# Designing a nanobody against a Flavobacteriales GTP-binding protein

The target is a GTP-binding protein from Flavobacteriales, or possibly one domain of it. Its site is a helical surface that mixes nonpolar side chains with acidic and other polar ones.

Target sequence: MITKHPIYQDFPEYADKIKDLYHHNDEFQVLLHSYTELDDKIYKIETDQELAMDDELSQLRKDRVFLKDMIYNYLQQN

The binder is a nanobody (VHH) of 121 residues, which meets the site mainly through its CDR1 and CDR3 loops.

Starting design: QVQLVESGGGVVQPGRSLRLSCAASGFTFGIFNMGWYRQAPGKQRELVARINSGGSTTNYADSVKGRFTISRDNSKNTMYLQMNSLKPEDTAVYYCAAEGYSGSRSGPLHWGQGTQVTVSS

Predicted complex (target, then binder):
């Protein structure tokens, strides 16, 4: 089943911290928006709403992992 | 491993020029906005210039406008800052930053280690 990957699914134990950082940290807002927009683009490609080459999709998936790792590191440091 | 590595800093006299480079690795450089920041001793880190993922839109701090030029070469995973007409007040550690995915807000997400620029007579 193709679904979106909201960040709360990956880090349920950090749900309150994510909410707090989003409202109080401009850098975290940029990071979370970047992740969400990239995830949305990947979802559109995977559900045939947008065209992309296999290599393009593969690169976007790697970039989503990069942004998710940055979110995790931010949650651990803040 | 995501890395941003700045180079090209040094000691120069007022009125001279320097060109900074930022080599990026570990992520898809061409889809992220990028920026240059600087931090003088005892001061907070401040924005110098921003450039969007495609290179078509740039923004500059008022203090450097007309003197500095930000650019990027996505084929080389490198961002540049051409600094002309340098002044003593430009003395700082200069940092490369990844700013966000192309369609998102701008703002620093990941930092390089910095390169020192010193402008003194």
């Amino acid at each position: 089943m193709i679904t979106k990957h909201p960040i709360y699914q990956d880090f349920p134990e950090y749900a309150d911290k994510i909410k707090d950082l989003y409202h109080h940290n401009d850098e975290f807002q940029v990071l979370l928006h970047s992740y969400t927009e990239l995830d949305d683009k990947i979802y559109k490609i995977e559900t045939d709403q947008e065209l992309a080459m296999d290599d393009e999709l593969s690169q976007l998936r790697k970039d989503r992992v990069f942004l998710k790792d940055m979110i995790y590191n931010y949650l651990q440091q803040n | 491993q995501v890395q941003l590595v700045e180079s090209g800093g040094g000691v120069v006299q007022p009125g001279r020029s320097l060109r900074l480079s930022c080599a990026a690795s570990g992520f898809t450089f061409g889809i992220f906005n990028m920026g240059w920041y600087r931090q003088a001793p005892g001061k907070q880190r401040e924005l110098v210039a921003r450039i969007n993922s495609g290179g078509s839109t740039t923004n500059y701090a008022d203090s450097v406008k007309g003197r500095f030029t930000i650019s990027r070469d996505n084929s080389k995973n490198t961002m540049y800052l051409q600094m002309n007409s340098l002044k003593p007040e430009d003395t700082a550690v200069y940092y490369c930053a990844a700013e966000g995915y192309s369609g998102s807000r701008s703002g620093p997400l990941h930092w390089g280690q910095g390169t020192q620029v010193t402008v003194s007579s």

Numbering runs sequentially along each chain and follows no antibody scheme. All structures and binding effects here come from computation, not measurement. Each round alters the best design so far, called the reference, which is initially the starting design.

## Round 1: p.Phe27Thr

Phe27 in CDR1 only grazes the target's Asp63 and Phe66. Replacing it with threonine is predicted to be unfavorable, and the reference stays. The variant cannot be placed reliably on the target. With so little direct contact, the ring may serve mainly to support the loop.

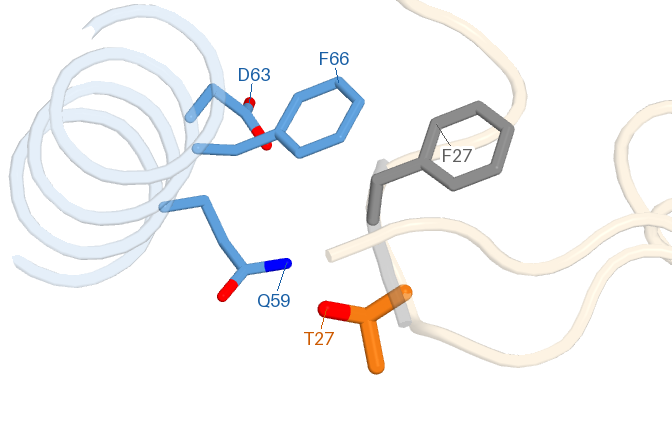
Change p.Phe27Thr, with the old side chain gray, the new one orange, and target Gln59, Asp63 and Phe66 blue. Only one of the repeated predictions is pictured each time, with dashes for its possible hydrogen bonds; the text counts only contacts that most of the models share.

## Round 2: p.Ser106Trp and p.Gly107Glu

Ser106 and Gly107 in CDR3 both brush target Val30. With these changes, the prediction is that the binder may well bind less avidly, so neither is kept. No dependable pose emerges. The bulky indole could be responsible, or the new negative charge near target Asp26 and Glu27.

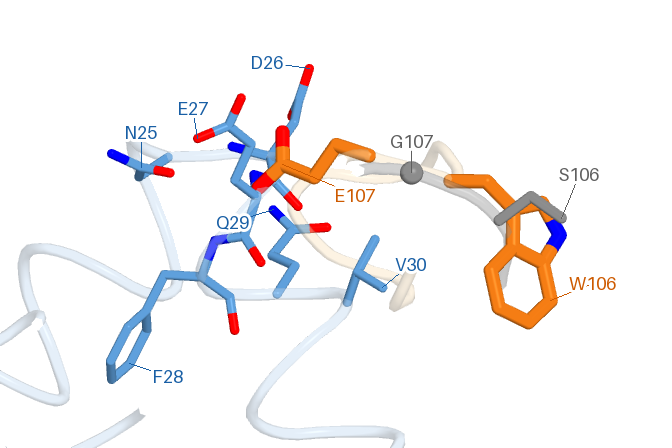
Changes p.Ser106Trp and p.Gly107Glu, with target Asp26, Glu27 and Val30.

## Round 3: p.Ser104Asp

Ser104 in CDR3 rests against target Ser34 and hydrogen-bonds to target Glu37 through both backbone and side chain. Compared with the reference, the variant's computed binding is judged about equivalent, and it is not adopted.

Asp104 holds no lasting contact. Binder His110 gains packing against target Phe66, while binder Ile31 loses its packing against target Asp63. The gain may offset the losses, or the serine's bonds may be worth little.

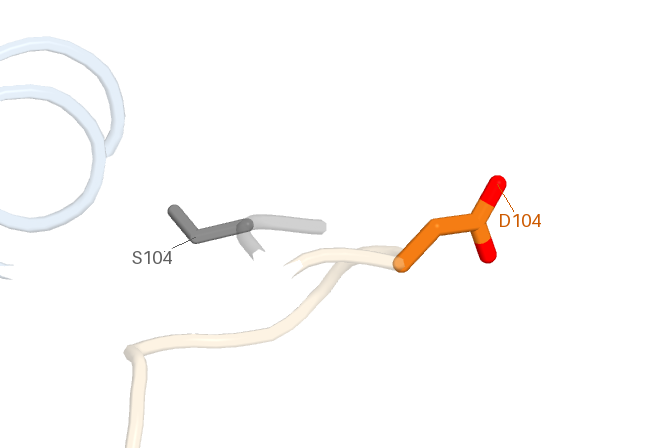
Change p.Ser104Asp, with no target residue near enough to draw.

## Round 4: p.Thr28Lys, p.Phe32Trp and p.Leu109Trp

In CDR1, Thr28 hydrogen-bonds to target Gln59 and Asp63, and Phe32 lies against target Phe66 and Leu67. Leu109 in CDR3 covers target Val30, Leu31 and Met70.

The three changes leave a weaker predicted binder and are dropped. Its placement is uncertain. Each enlarges a residue already in contact, so crowding is plausible, but no single change can be blamed.

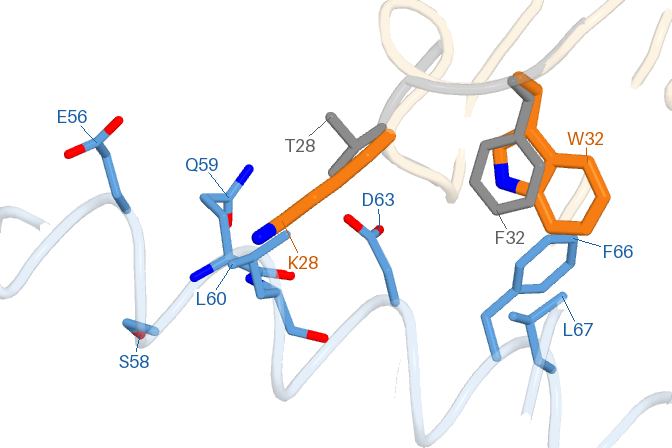
Changes p.Phe32Trp and p.Thr28Lys, with target Gln59, Asp63, Phe66 and Leu67.

## Round 5: p.Tyr101Leu, p.Gly107Asp and p.Leu109Phe

In CDR3, Tyr101 contacts target Ser34, Glu37 and Leu38, and its backbone hydrogen-bonds to that serine. Binder Gly107 and Leu109 both meet target Val30, the glycine only lightly.

Against the reference, the variant loses on predicted affinity and is set aside. Its contacts cannot be assigned. Removing the tyrosine ring, charging a nonpolar contact and enlarging the leucine are all possible costs.

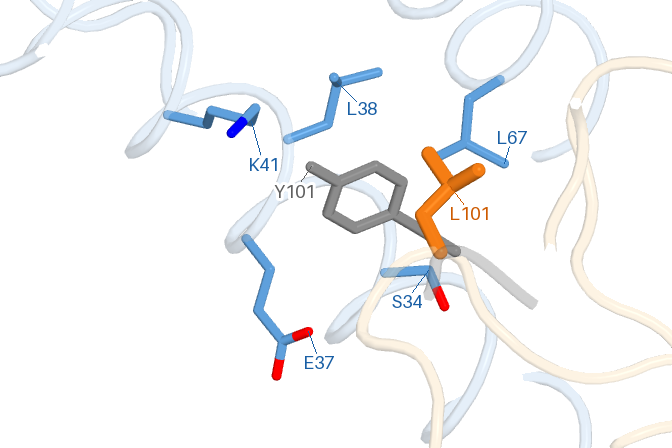
Change p.Tyr101Leu, with target Ser34, Glu37 and Leu38.

## Round 6: p.Gly30Ser and p.Ile31Val

In CDR1, Gly30 has no regular partner, and Ile31 leans on target Asp63. Swapping in serine and valine is expected to give a stronger binder, and this becomes the reference.

Ser30 also lacks a partner, and Val31 just reaches target Leu60 and Asp63. Binder Ser104 trades a hydrogen bond to target Glu37 for one to the backbone of target His33, and packs against that histidine. The benefit may be indirect, and cannot be assigned to either change.

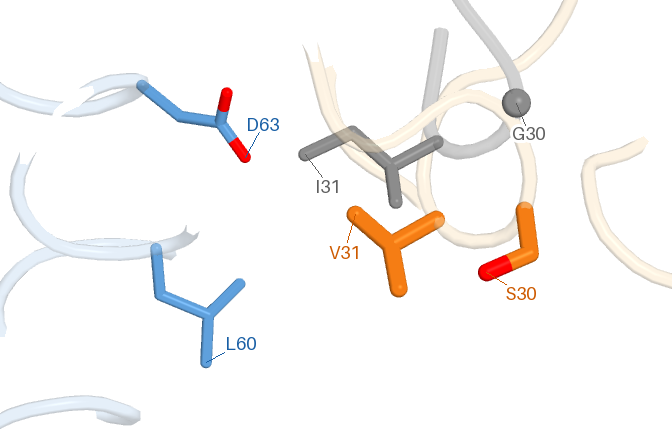
Changes p.Ile31Val and p.Gly30Ser, with target Leu60 and Asp63.

## Round 7: p.Ser30Gly, p.Gly55Thr and p.Gly107Val

Ser30 in CDR1 and Gly55 in CDR2 make no stable contact, while binder Gly107 skims target Val30. The combination is computed to be strongly unfavorable and is discarded. It yields no trustworthy pose. Threonine and valine branch close to the backbone and may forbid loop shapes that glycine allows, though losing Ser30 could also matter.

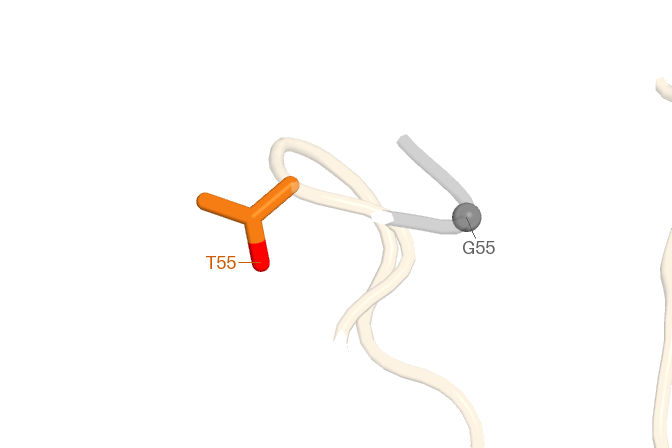
Change p.Gly55Thr, with no target residue near enough to draw.

## Round 8: p.Arg105Lys

Arg105 in CDR3 hydrogen-bonds to target Gln29. With lysine, the modelled binder may well bind much as before, so the reference keeps arginine.

Lys105 preserves that bond, forms a salt bridge with target Asp26 and lies against target Val30. However, binder Ser104 loses its hydrogen bonds to the backbone of target His33 and Ser34. The effects appear to cancel.

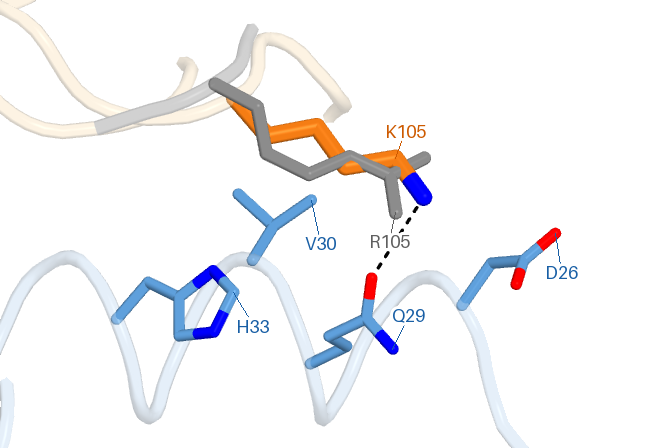
Change p.Arg105Lys, with target Asp26, Gln29, Val30 and His33.

## Round 9: p.Phe32Arg, p.Gly103His and p.Gly107Val

Binder Phe32 now sits against target Asp63 and Leu67. In CDR3, Gly103 grazes target Glu37, and Gly107 grazes target Val30.

The variant's predicted binding is judged far worse than that of the reference, which stands. No clear arrangement is found. Arginine may suit the nonpolar leucine poorly, and replacing two glycines may strain CDR3.

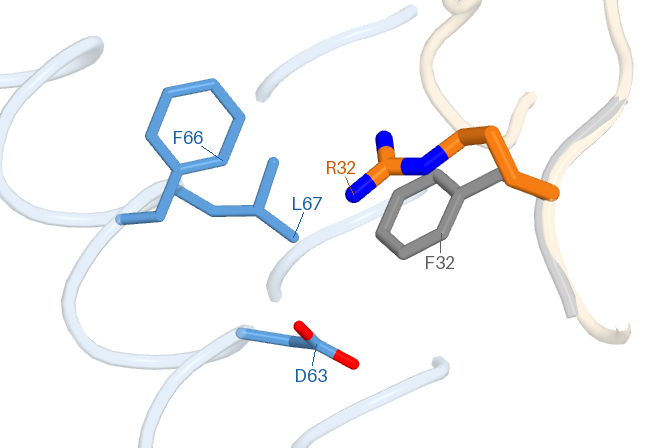
Change p.Phe32Arg, with target Asp63, Phe66 and Leu67.

## Round 10: p.Ser102Tyr

Ser102 in CDR3 has no persistent contact with the target. Tyrosine here leaves a much weaker predicted binder and is not kept. There is no reliable pose to explain the loss, though the ring may lack room in the loop's present arrangement.

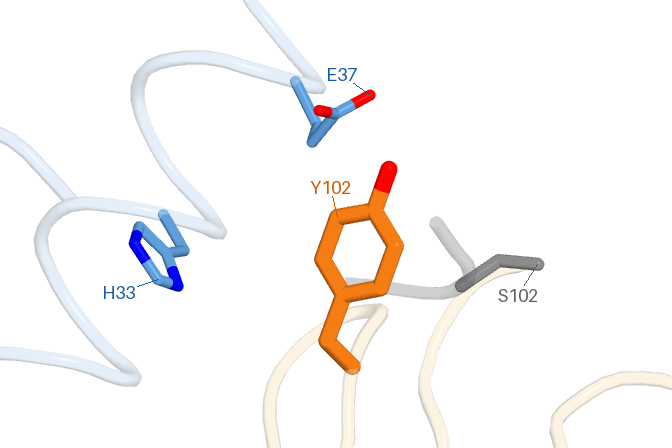
Change p.Ser102Tyr, with target His33 and Glu37.

## Round 11: p.Gly107Leu

Binder Gly107, in glancing contact with target Val30, now changes alone. Against the reference, the variant loses heavily on predicted affinity and is dropped. Its contacts are unresolved. With these neighbors, the loop may need glycine's small size or flexibility.

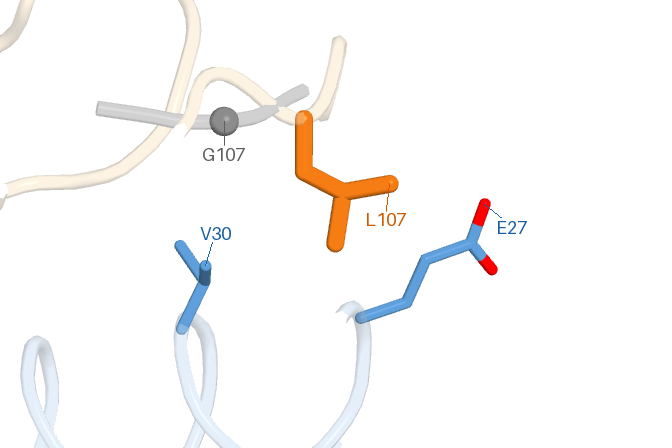
Change p.Gly107Leu, with target Glu27 and Val30.

## Round 12: p.Ser102Tyr and p.His110Phe

In CDR3, Ser102 lacks a steady partner, and His110 rests on target Phe66. Swapping in tyrosine and phenylalanine is expected to weaken binding, and the reference stays.

Tyr102 only brushes target Glu37, and Phe110 keeps the histidine's contact. Binder Phe32 loses its packing against target Asp63 and Leu67, and binder Ser104 loses its bond to the backbone of target His33. The new rings seem to disturb more than they add.

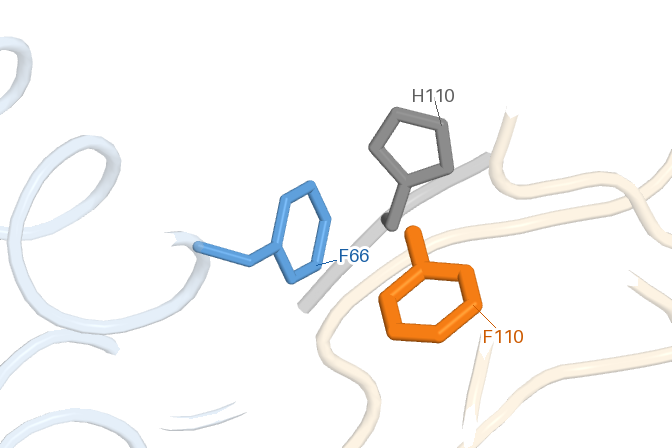
Change p.His110Phe, with target Phe66.

## Round 13: p.Gly26Thr and p.Leu109Lys

Gly26 in CDR1 lightly touches target Gln59, while binder Leu109 covers target Val30 and Leu31. The pair is predicted to be highly unfavorable and is rejected. The variant settles into no definite pose. Burying lysine's charge against nonpolar side chains is a likely cost, although threonine may also distort CDR1.

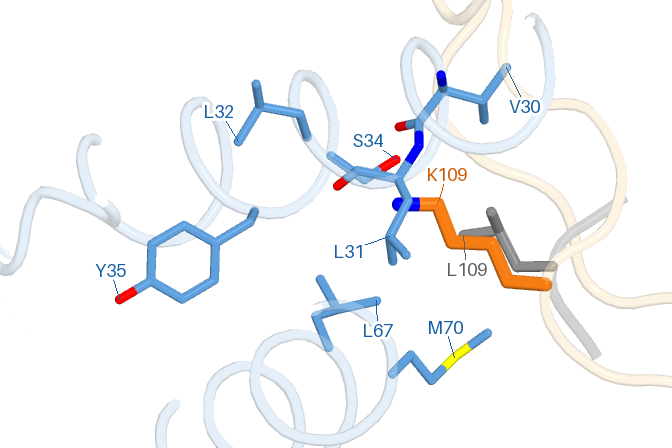
Change p.Leu109Lys, with target Val30, Leu31, Leu67 and Met70.

## Round 14: p.Phe27Trp, p.Tyr101Val and p.Arg105Lys

Binder Phe27 skims target Gln59 and Asp63. In CDR3, Tyr101 engages target Ser34, Glu37 and Leu38, and Arg105 bonds to target Gln29.

With these changes, the modelled binder may well bind less avidly, and none is retained. Its position is unclear. Because p.Arg105Lys alone is about neutral, suspicion falls on the replacement of the two aromatic residues.

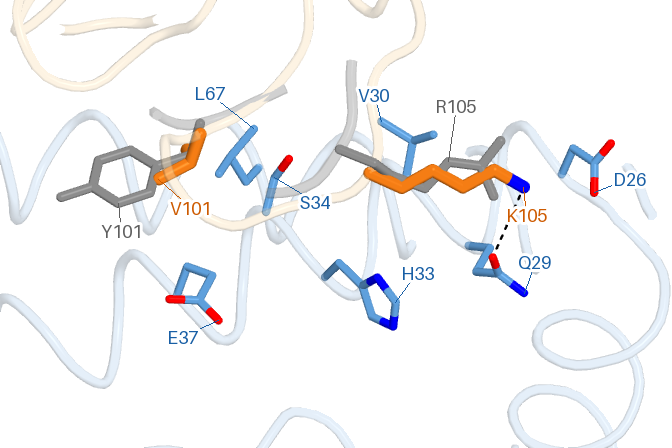
Changes p.Tyr101Val and p.Arg105Lys, with target Asp26, Gln29, Ser34 and Glu37.

## Round 15: p.Thr28Gln

Binder Thr28 hydrogen-bonds to target Asp63 through both backbone and side chain. Set beside the reference, the variant's computed binding is judged far worse, so threonine stays. No new contacts can be trusted. A short hydroxyl side chain can hold the same carboxylate as its own backbone, a geometry that the longer glutamine probably cannot reproduce.

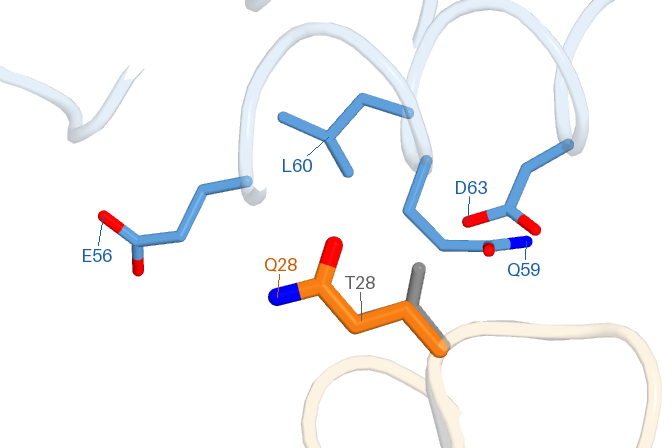
Change p.Thr28Gln, with target Gln59, Leu60 and Asp63.

## Round 16: p.Ser102Tyr, p.Arg105Lys and p.Gly107Leu

In CDR3, Ser102 has no stable contact, Arg105 bonds to target Gln29, and Gly107 grazes target Val30. Together, the changes leave a stronger predicted binder, which becomes the reference.

The pose shifts. Tyr102 hydrogen-bonds to target Tyr22 and lies across target Gln29, Val30 and His33. Lys105 forms a salt bridge with target Asp26 and bonds to target Gln29, while Leu107 nestles against target Glu27, Val30 and Leu31.

In CDR1, the Gly26 backbone gains a bond to target Gln59, Thr28 meets target Leu60, and Val31 meets target Lys41. In exchange, framework Val2 leaves target Phe66, binder Phe32 leaves target Leu67, and binder Tyr101 loses its backbone bond to target Ser34.

Singly, two of these changes are predicted to be very harmful and the third neutral. The larger side chains probably fit only in the shifted pose.

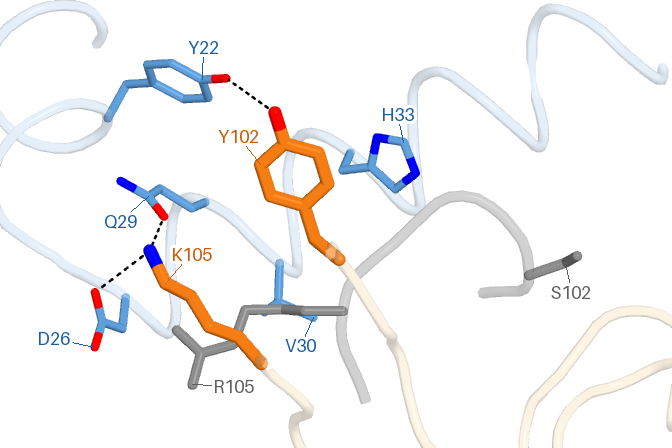
Changes p.Arg105Lys and p.Ser102Tyr, with target Tyr22, Asp26, Gln29, Val30 and His33.

## Round 17: p.Lys105Arg and p.Leu107Ser

Binder Lys105 engages target Asp26 and Gln29, and binder Leu107 covers target Glu27, Val30 and Leu31. Against the reference, the variant loses by a wide margin on predicted affinity and is discarded. It has no convincing pose. Serine probably cannot replace leucine's nonpolar surface, and arginine may fit the shifted pose less well, but these effects are not separated.

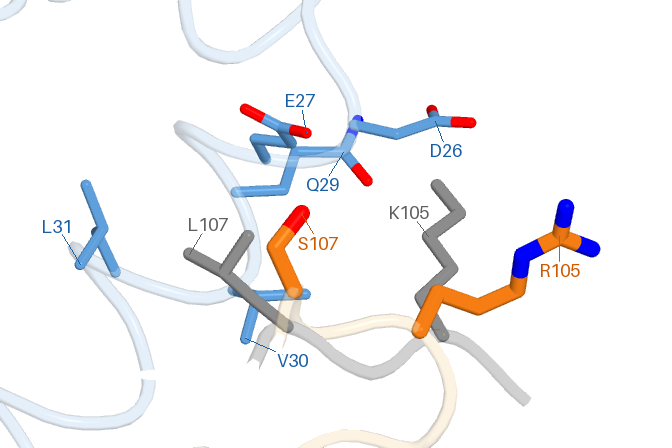
Changes p.Leu107Ser and p.Lys105Arg, with target Asp26, Glu27, Gln29, Val30 and Leu31.

## Round 18: p.Asn33Gly

Asn33 in CDR1 makes no sustained contact with the target. Swapping in glycine is expected to strengthen binding, and the change is kept. Gly33 has no steady partner either, so contacts do not explain the gain. Glycine may let the loop settle more easily.

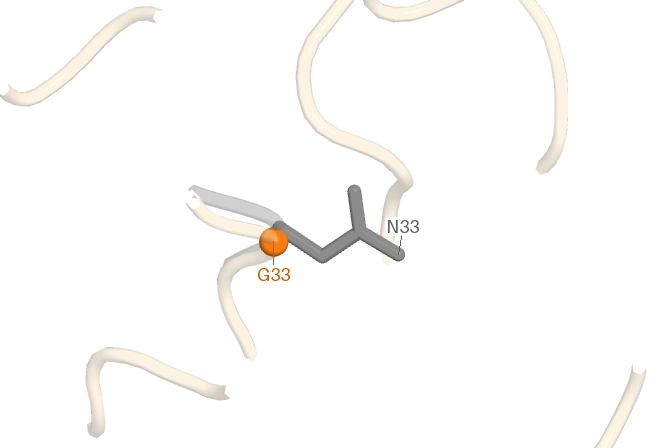
Change p.Asn33Gly, with no target residue near enough to draw.

## The final design

The best design is that of round 18, with far better predicted binding than the start and a confidently modelled interface. It carries p.Gly30Ser, p.Ile31Val, p.Asn33Gly, p.Ser102Tyr, p.Arg105Lys and p.Gly107Leu.

Final sequence: QVQLVESGGGVVQPGRSLRLSCAASGFTFSVFGMGWYRQAPGKQRELVARINSGGSTTNYADSVKGRFTISRDNSKNTMYLQMNSLKPEDTAVYYCAAEGYYGSKSLPLHWGQGTQVTVSS

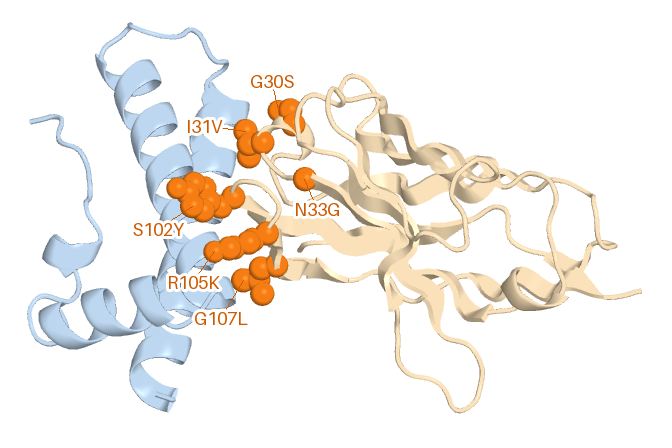
The whole final complex, with the target pale blue, the binder pale orange, and side chains that differ from the start as orange spheres.

## What this target wants from a binder

In CDR1, the predictions favor threonine at position 28, holding target Asp63 through both hydroxyl and backbone. Around it, the Gly26 backbone bonds to target Gln59, the compact Val31 meets target Lys41 and Leu60, and the Phe32 ring lies against target Asp63 and, once again, Leu67. Glycine is preferred to asparagine at position 33.

In CDR3, they favor three residues as a set: aromatic Tyr102 over target Gln29, Val30 and His33, positive Lys105 beside target Asp26, and nonpolar Leu107 on target Val30 and Leu31. The aliphatic Leu109 covers target Phe66, Leu67 and Met70, and the ring of binder His110 also rests on that phenylalanine.

The predictions disfavor glutamine at binder position 28, threonine at 27, and either Tyr102 or Leu107 introduced alone. More tentatively, since these changes come only in groups, they argue against charge or extra bulk at 32 and 109, acidic residues or serine at 107, and aliphatic replacements for Tyr101.